# Designing an antibody Fv against a phage helix-turn-helix protein

The target is an HTH_XRE domain-containing protein from an uncultured Caudovirales phage, possibly a single domain of it: MRLSNAVGDTIRLLRTDRSLTLREVSERSKVSLGHLSEIEMGKKNASNEVLEAIAVGLDLSTTELIGEVHDYLKIYDYLKEN

The starting antibody Fv has these heavy-chain and light-chain variable domains: VH: QVQLQQSGAELAKPGASVNLSCKASGYDFDDHAIHWVKQRPGQGLEWIGYILAFRDIISYNQQFKDKATLTADKSSSTAYMQLSRLTYEDSSVYYCARARGFSPSGSGYLDVWGTGTTVTVSS VL: DVLMTQIPLSLPVSLGDQASISCRSSQNLVDSNGNNRLEWYLQKPGQSPKLLIYKASNRASGVPDRFSGSGSGTDFTLKISRVEAEDLGVYYCFQSLELPGTFGSGTKLEIK

Computed backbone of the complex, before any changes:
Amino acid sequence: MRLSNAVGDTIRLLRTDRSLTLREVSERSKVSLGHLSEIEMGKKNASNEVLEAIAVGLDLSTTELIGEVHDYLKIYDYLKEN
Amino acid sequence: QVQLQQSGAELAKPGASVNLSCKASGYDFDDHAIHWVKQRPGQGLEWIGYILAFRDIISYNQQFKDKATLTADKSSSTAYMQLSRLTYEDSSVYYCARARGFSPSGSGYLDVWGTGTTVTVSS
Amino acid sequence: DVLMTQIPLSLPVSLGDQASISCRSSQNLVDSNGNNRLEWYLQKPGQSPKLLIYKASNRASGVPDRFSGSGSGTDFTLKISRVEAEDLGVYYCFQSLELPGTFGSGTKLEIK
């Protein structure tokens, strides 16, 4: 799985788990709605600053967001072997 | 209100297949995994697997890999489990449950459960 | 697979007693963010299981504060400060760190 897809998928799943819309995360993070949407779809790589802002928008530390991305990639590796 | 409505009891003969359904309402079905759990009469819980419809992510307990087939229909917000080549050992209550989050390194925590579907295999 | 061991298998109590249930895993349950990926479920007679505790110590919505979870790594405890009749049933721990997810064998909480 490409890293941009893993990051985008992780952000989407964290957002929906919190019952947040793209607009709500956009408002909290100050990342534009269109930019956030493209990141979630894996069409753009988020810069470090944008990832930090998205983490704030999800009520997470940057470390926690990266940990969730790591865990997401780990499960793909497991499912690929099994 | 989040709800999981499971299909009714199944009576089947050895060697047959059955399809169990789990209809979800009150949340974004595609973005939360549905887990399946088996409970034999008077016994504990066994984890079967999960499906996350968002990316068609499916994980099976290896013990059930050749027994259970998990699918989902996004348009009807319904998860399905087919049990094939039924034996008497498959007689159990089968639960579906929604996981909070995606929790890809683990199965997540199951915060809403269906009422269960009883499958009875007899000749 | 991660083995989950529950003690005791049966726990007879009087109403109003404190109850304590132990769960031990064969592997460390701490994830990359420092969370203990252990849950507690209660199955009352004739009912579906219900989530009580997630990530070892967080009470699920609607769960009374007489329920508390504690522990880390491989050793976990569920405590009920004052047992009520509605608390009777079978308690299961579950590890959600590794696939496949695995349940403990259960602890039956019942009246003496």

The site is formed mainly by two helical stretches of the target. One carries Asp9, Arg12, Leu13, Thr16 and Asp17, and the other carries Glu64, Glu68, Asp71, Tyr72, Ile75, Tyr76 and Leu79. Residues are numbered sequentially along each chain, not by an antibody numbering scheme.

All structures and outcomes here are computed predictions, and real binding may differ. Each mutant is built from, and compared with, the best design so far, called the reference.

## Around target Leu13 and Asp17

Is heavy-chain L52G likely to harm binding? Yes, it is predicted to be harmful, and the starting design remains the reference.

Heavy-chain Leu52, in CDR-H2, rests against target Leu13, whereas glycine has no side chain to reach it. Heavy-chain Ile57 also loses touch with target Tyr72. New contacts from CDR-H3, including hydrogen bonds to target Asp17 and Ser19, apparently cannot make up for the lost hydrophobic packing and a possibly looser loop.

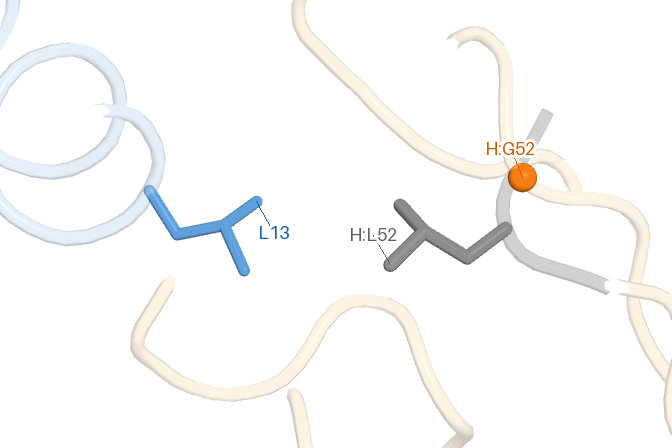
Heavy-chain L52G beside target Leu13, with the old side chain in gray, the new one in orange and target residues in blue. The close-ups each come from a single predicted structure, whose polar contacts are dashed; the discussion ignores those that don't recur across predictions.

Is predicted binding preserved, improved or reduced following heavy-chain F54A? It is greatly reduced, so the mutation is dropped.

The ring of heavy-chain Phe54, also in CDR-H2, lies across target Asp9, Arg12 and Leu13. With alanine, the antibody cannot be placed on the target with any confidence. This suggests that the ring is an anchor, covering the leucine and the nonpolar parts of its charged neighbours in a way a methyl group cannot.

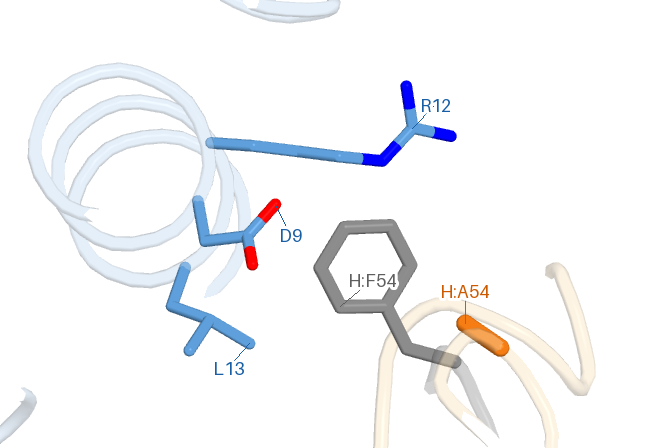
Heavy-chain F54A with target Asp9, Arg12 and Leu13.

Does heavy-chain D31N make this a better binder? Yes, according to the prediction, and this mutant becomes the reference.

Heavy-chain Asp31, in CDR-H1, forms a salt bridge with target Arg12 and leans on Thr16. Asparagine keeps the Thr16 contact and meets Arg12 through a hydrogen bond, while heavy-chain Phe102 loses contact with target Tyr72. Giving up a salt bridge may seem costly, but the site as a whole is acidic. A neutral amide plausibly satisfies the arginine without bringing more negative charge to that surface.

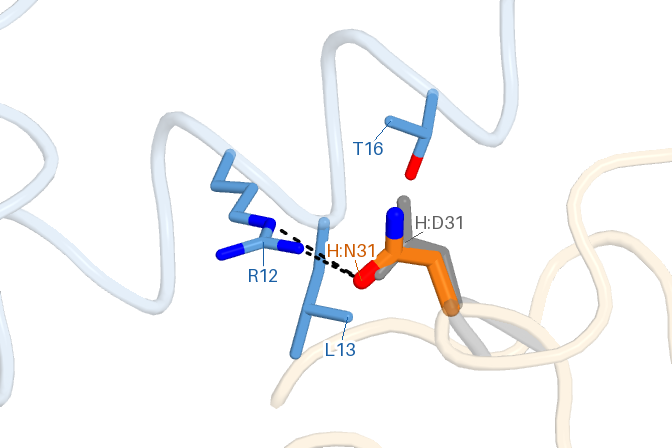
Heavy-chain D31N with target Arg12, Leu13 and Thr16.

Is the heavy-chain G101S mutant a weaker or stronger partner for the target? Weaker, it appears from the model, so glycine stays.

Heavy-chain Gly101, in CDR-H3, hydrogen-bonds to target Asp17 through its backbone. Serine only grazes Asp17, and the contact between heavy-chain Leu52 and target Leu13 also disappears. The backbone bond probably depends on a close approach or a loop shape that even a small side chain disturbs.

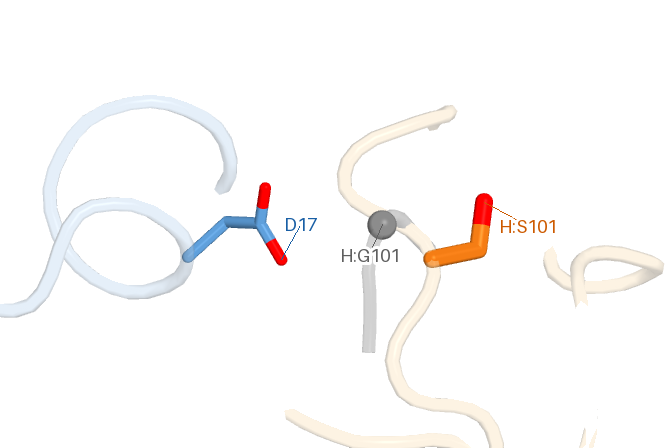
Heavy-chain G101S beside target Asp17.

Is heavy-chain H32L likely to harm binding? Yes, harm is expected, and the reference is unchanged.

Heavy-chain His32, in CDR-H1, just brushes target Thr16 and Asp17, as does the leucine. Elsewhere, heavy-chain Phe102 regains target Tyr72, and heavy-chain Ile57 loses target Tyr76. These shifts offer no clear explanation, although a hydrophobic side chain may be poorly suited to such polar neighbours.

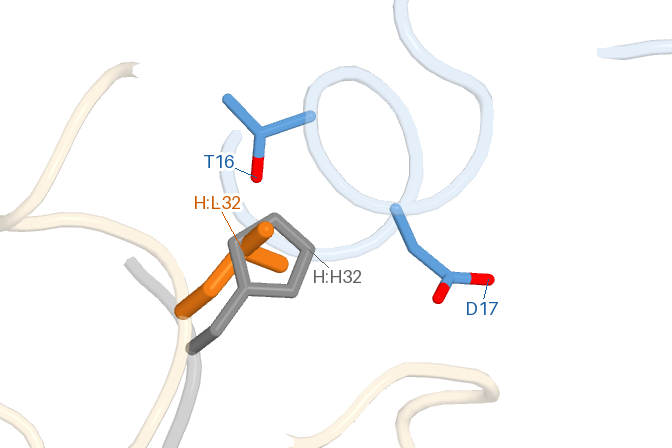
Heavy-chain H32L near target Thr16 and Asp17.

## CDR-H3, CDR-H2 and the light chain

Is predicted binding preserved, improved or reduced following heavy-chain P104L? It is roughly preserved, and the mutation is not carried forward.

Heavy-chain Pro104, in CDR-H3, sits against target Asp71, while leucine finds no lasting contact. A nonpolar ring beside an acidic residue probably contributes little, which would make this contact cheap to lose.

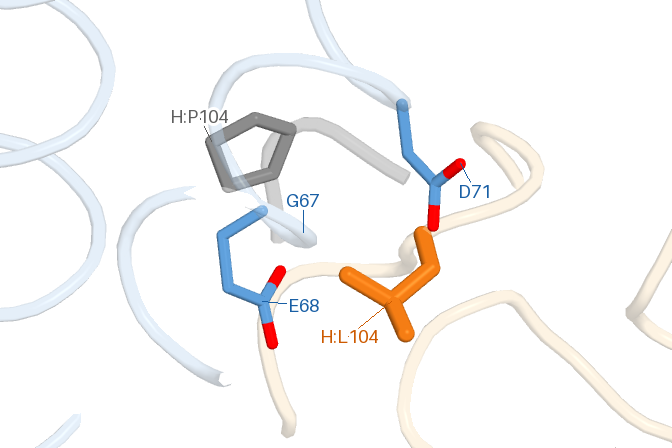
Heavy-chain P104L near target Gly67, Glu68 and Asp71, with the old binder laid onto the new pose.

Does heavy-chain L110M make this a better binder? No, it is predicted to be about the same, so leucine stays.

Neither residue at this CDR-H3 position touches the target consistently, and exchanging similar hydrophobic side chains away from the interface would be expected to matter little. Heavy-chain Phe102 picks up target Tyr72, and light-chain Ser32 gains a hydrogen bond to target His70, without a clear benefit.

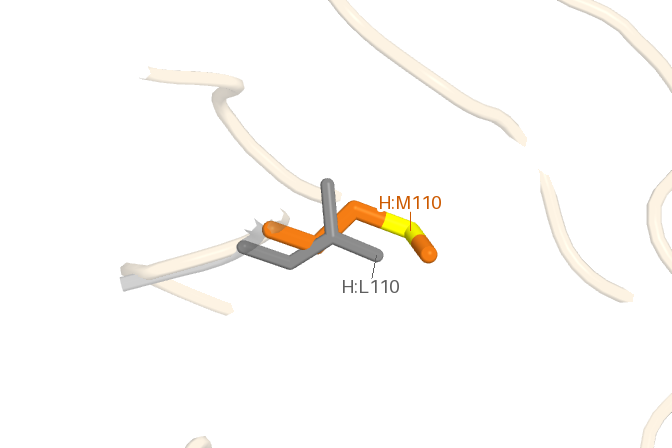
Heavy-chain L110M, with no target residue close enough to be drawn.

Is the heavy-chain R55Y mutant a weaker or stronger partner? The prediction is much weaker, and arginine is kept.

Heavy-chain Arg55, in CDR-H2, lies against target Asp9 and forms a salt bridge with it. The tyrosine mutant has no reliably modelled binding position. Tyrosine offers bulk and a hydroxyl group but no positive charge, so the charge pair, and perhaps the flexible reach of arginine, seems central to holding this loop on the target.

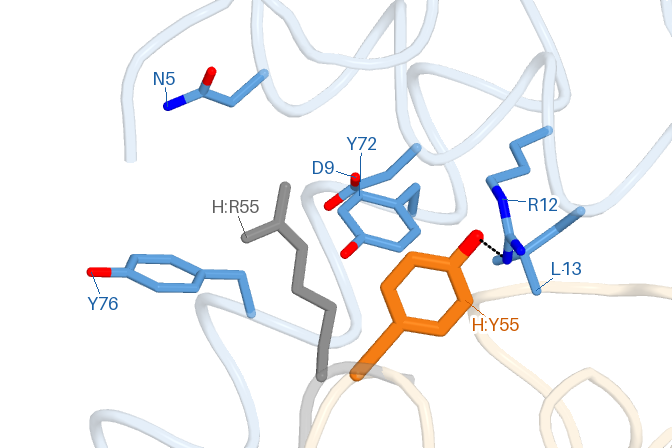
Heavy-chain R55Y among target Asn5, Asp9, Arg12, Leu13, Tyr72 and Tyr76.

Is light-chain N33Y likely to harm binding? Yes, it is likely harmful in the model, and it is set aside.

Light-chain Asn33, in CDR-L1, touches target Glu64 and hydrogen-bonds to its backbone. Tyrosine gives up that bond but contacts both Glu64 and Glu68, hydrogen-bonding to the latter, and heavy-chain Pro104 gains target Ile75. However, light-chain Ser32 loses its hydrogen bond to target Asp71, and light-chain Leu99 leaves target Tyr78. The larger ring may win its own contacts by displacing the rest of the light chain.

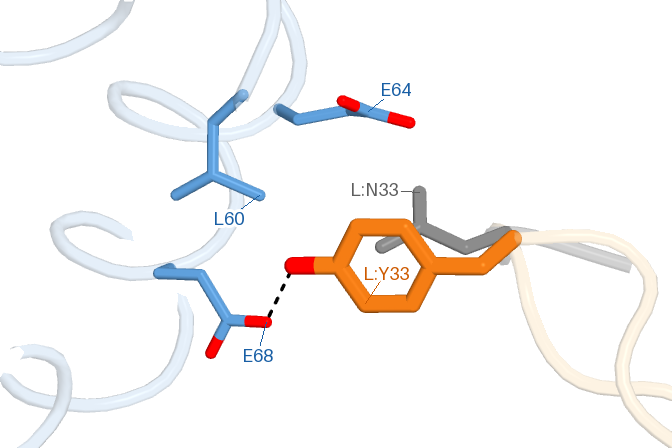
Light-chain N33Y with target Leu60, Glu64 and Glu68, with the old binder laid onto the new pose.

Is predicted binding preserved, improved or reduced following heavy-chain Y50I? It is reduced, so tyrosine remains.

Heavy-chain Tyr50, in CDR-H2, makes only glancing contact with target Ile75, and isoleucine makes no steady contact at all. Heavy-chain Ile57 actually gains target Leu79, and light-chain Ser32 gains target Gly67 and His70. The contacts therefore do not explain the decline, though the tyrosine may help support the surrounding loops.

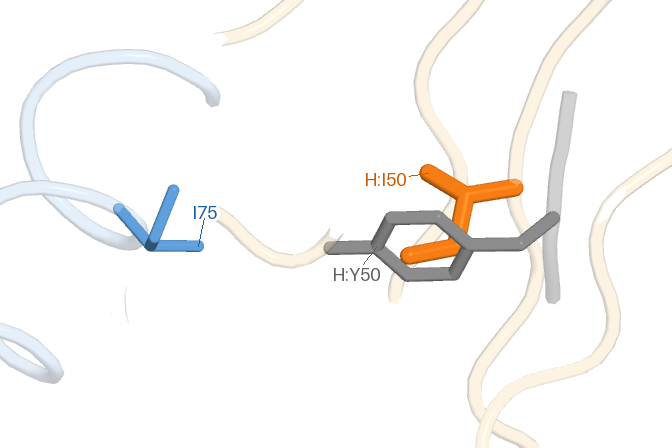
Heavy-chain Y50I near target Ile75.

## The polar borders of the site

Does heavy-chain H32N make this a better binder? No, the model finds little difference, and histidine stays.

Asparagine skims target Asp17 but no longer reaches Thr16, and heavy-chain Leu52 loses target Leu13 at no evident cost. Taken with H32L, this suggests that the position tolerates a polar replacement better than a hydrophobic one, while contributing little direct contact.

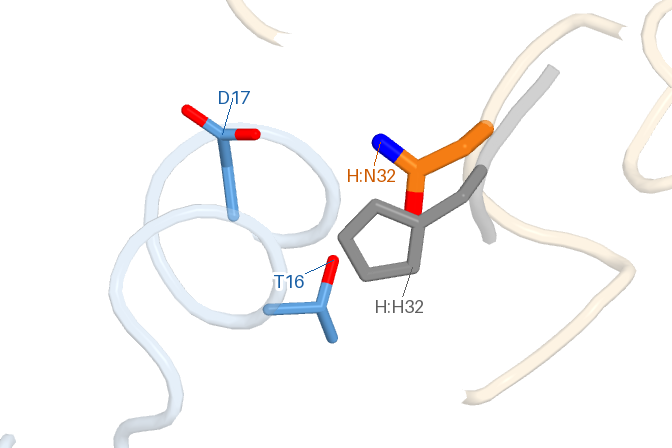
Heavy-chain H32N near target Thr16 and Asp17.

Is the heavy-chain R55E mutant a weaker or stronger partner? Far weaker, by the prediction, and it is discarded.

Glutamate replaces the salt bridge to target Asp9 with a negative charge close to that same aspartate, so attraction presumably turns into repulsion. Since neutral tyrosine also fares very poorly here, the simplest reading is that the position needs its positive charge.

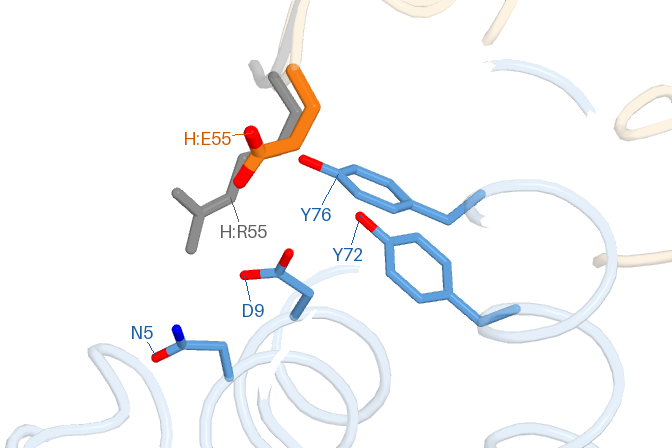
Heavy-chain R55E with target Asn5, Asp9, Tyr72 and Tyr76.

Is heavy-chain S107R likely to harm binding? No, it is predicted to be beneficial, and it joins D31N in the new reference.

Heavy-chain Ser107, in CDR-H3, has no stable contact with the target. The much longer arginine reaches target Asp71, lies against it and forms a salt bridge. Heavy-chain Ser59 also comes into contact with target Leu79. The gain probably comes from giving an acidic target residue a positive partner, using a position that had no direct contact to lose.

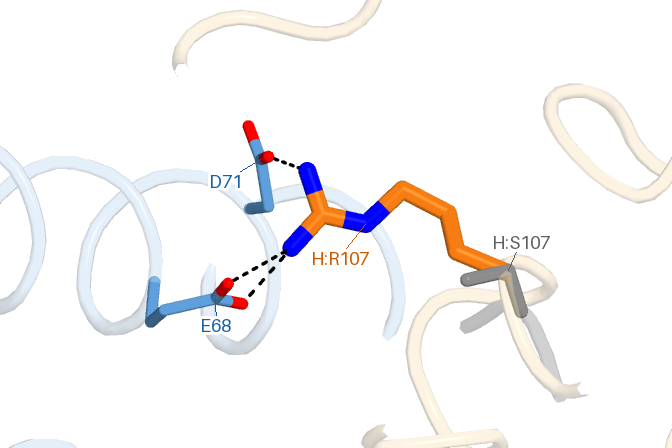
Heavy-chain S107R with target Glu68 and Asp71.

## From target Tyr72 across to Asp17

With Arg107 now in the heavy chain, is predicted binding preserved, improved or reduced following heavy-chain P104L? It is reduced, so proline stays.

In this reference, heavy-chain Pro104 nestles against target Leu13 and Tyr72, and leucine keeps only Tyr72. Heavy-chain Ile57 loses target Tyr72, heavy-chain Ser59 loses target Leu79, and light-chain Asp31 comes close to the like-charged target Asp71. The same mutation was about neutral when the proline lay beside Asp71. Its compact, rigid ring seems to matter more once it occupies a hydrophobic spot.

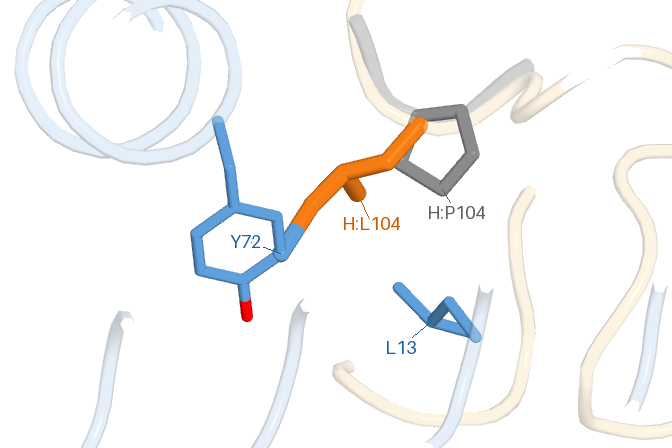
Heavy-chain P104L with target Leu13 and Tyr72.

Does heavy-chain I57L make this a better binder? Yes, it is expected to, and the reference now carries it too.

Heavy-chain Ile57, in CDR-H2, touches target Tyr72 and Tyr76. Leucine keeps Tyr76 and trades Tyr72 for Leu79, while heavy-chain Ser103 gains a hydrogen bond to target Asp71. The isomers are similarly hydrophobic, so shape is the likely explanation: leucine branches farther from the backbone and may fit this part of the helix better.

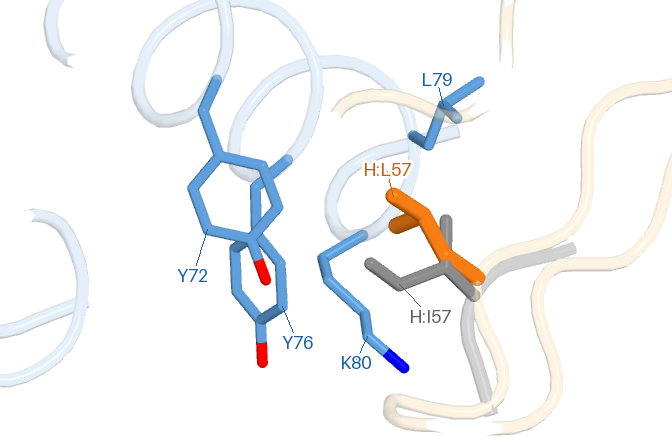
Heavy-chain I57L with target Tyr72, Tyr76, Leu79 and Lys80.

Is the heavy-chain R100N mutant a weaker or stronger partner? It is modelled as weaker, so arginine is retained.

Heavy-chain Arg100, in CDR-H3, forms a salt bridge with target Asp17 and also hydrogen-bonds to its backbone. Asparagine hardly reaches Asp17. Being shorter and uncharged, it appears unable to replace either interaction.

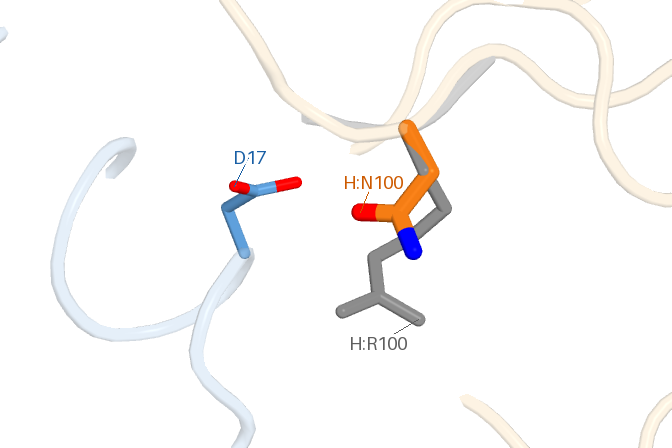
Heavy-chain R100N beside target Asp17.

## The whole interface

The best design carries heavy-chain D31N+I57L+S107R. It is predicted to be a far better binder than the starting design, and its interface is modelled with confidence.

Its sequence is: VH: QVQLQQSGAELAKPGASVNLSCKASGYDFDNHAIHWVKQRPGQGLEWIGYILAFRDLISYNQQFKDKATLTADKSSSTAYMQLSRLTYEDSSVYYCARARGFSPSGRGYLDVWGTGTTVTVSS VL: DVLMTQIPLSLPVSLGDQASISCRSSQNLVDSNGNNRLEWYLQKPGQSPKLLIYKASNRASGVPDRFSGSGSGTDFTLKISRVEAEDLGVYYCFQSLELPGTFGSGTKLEIK

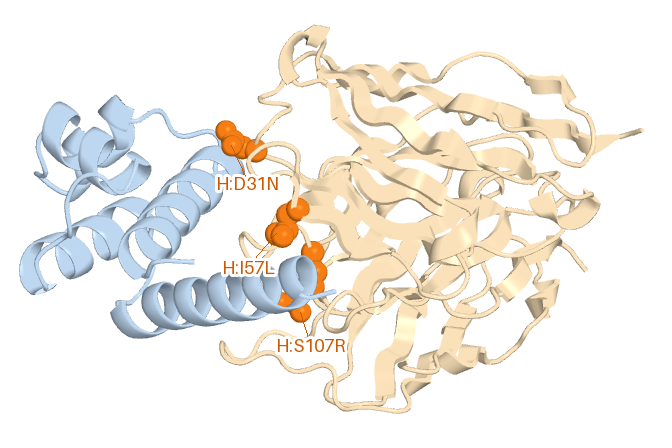
The final complex, with the target in pale blue, the binder in pale orange and the side chains that differ from the start as orange spheres.

## What this target wants from a binder

The predictions favor hydrophobic packing bordered by positive charges. Heavy-chain Phe54 appears to anchor the packing at target Leu13, supported by heavy-chain Leu52 and Pro104. At heavy-chain position 57, leucine is preferred to isoleucine against target Tyr76 and Leu79.

Around this core, the predictions favor heavy-chain arginines facing target aspartates: Arg55 with Asp9, Arg100 with Asp17 and Arg107 with Asp71. Heavy-chain position 101 is best left as glycine for its backbone bond to target Asp17, and heavy-chain position 31 does better with a neutral amide than an acid beside target Arg12.

The changes to avoid most are removing the ring of heavy-chain Phe54 and removing or reversing the charge of heavy-chain Arg55. The predictions also disfavor leucine at heavy-chain position 32, isoleucine in place of heavy-chain Tyr50, and a bulky tyrosine in place of light-chain Asn33.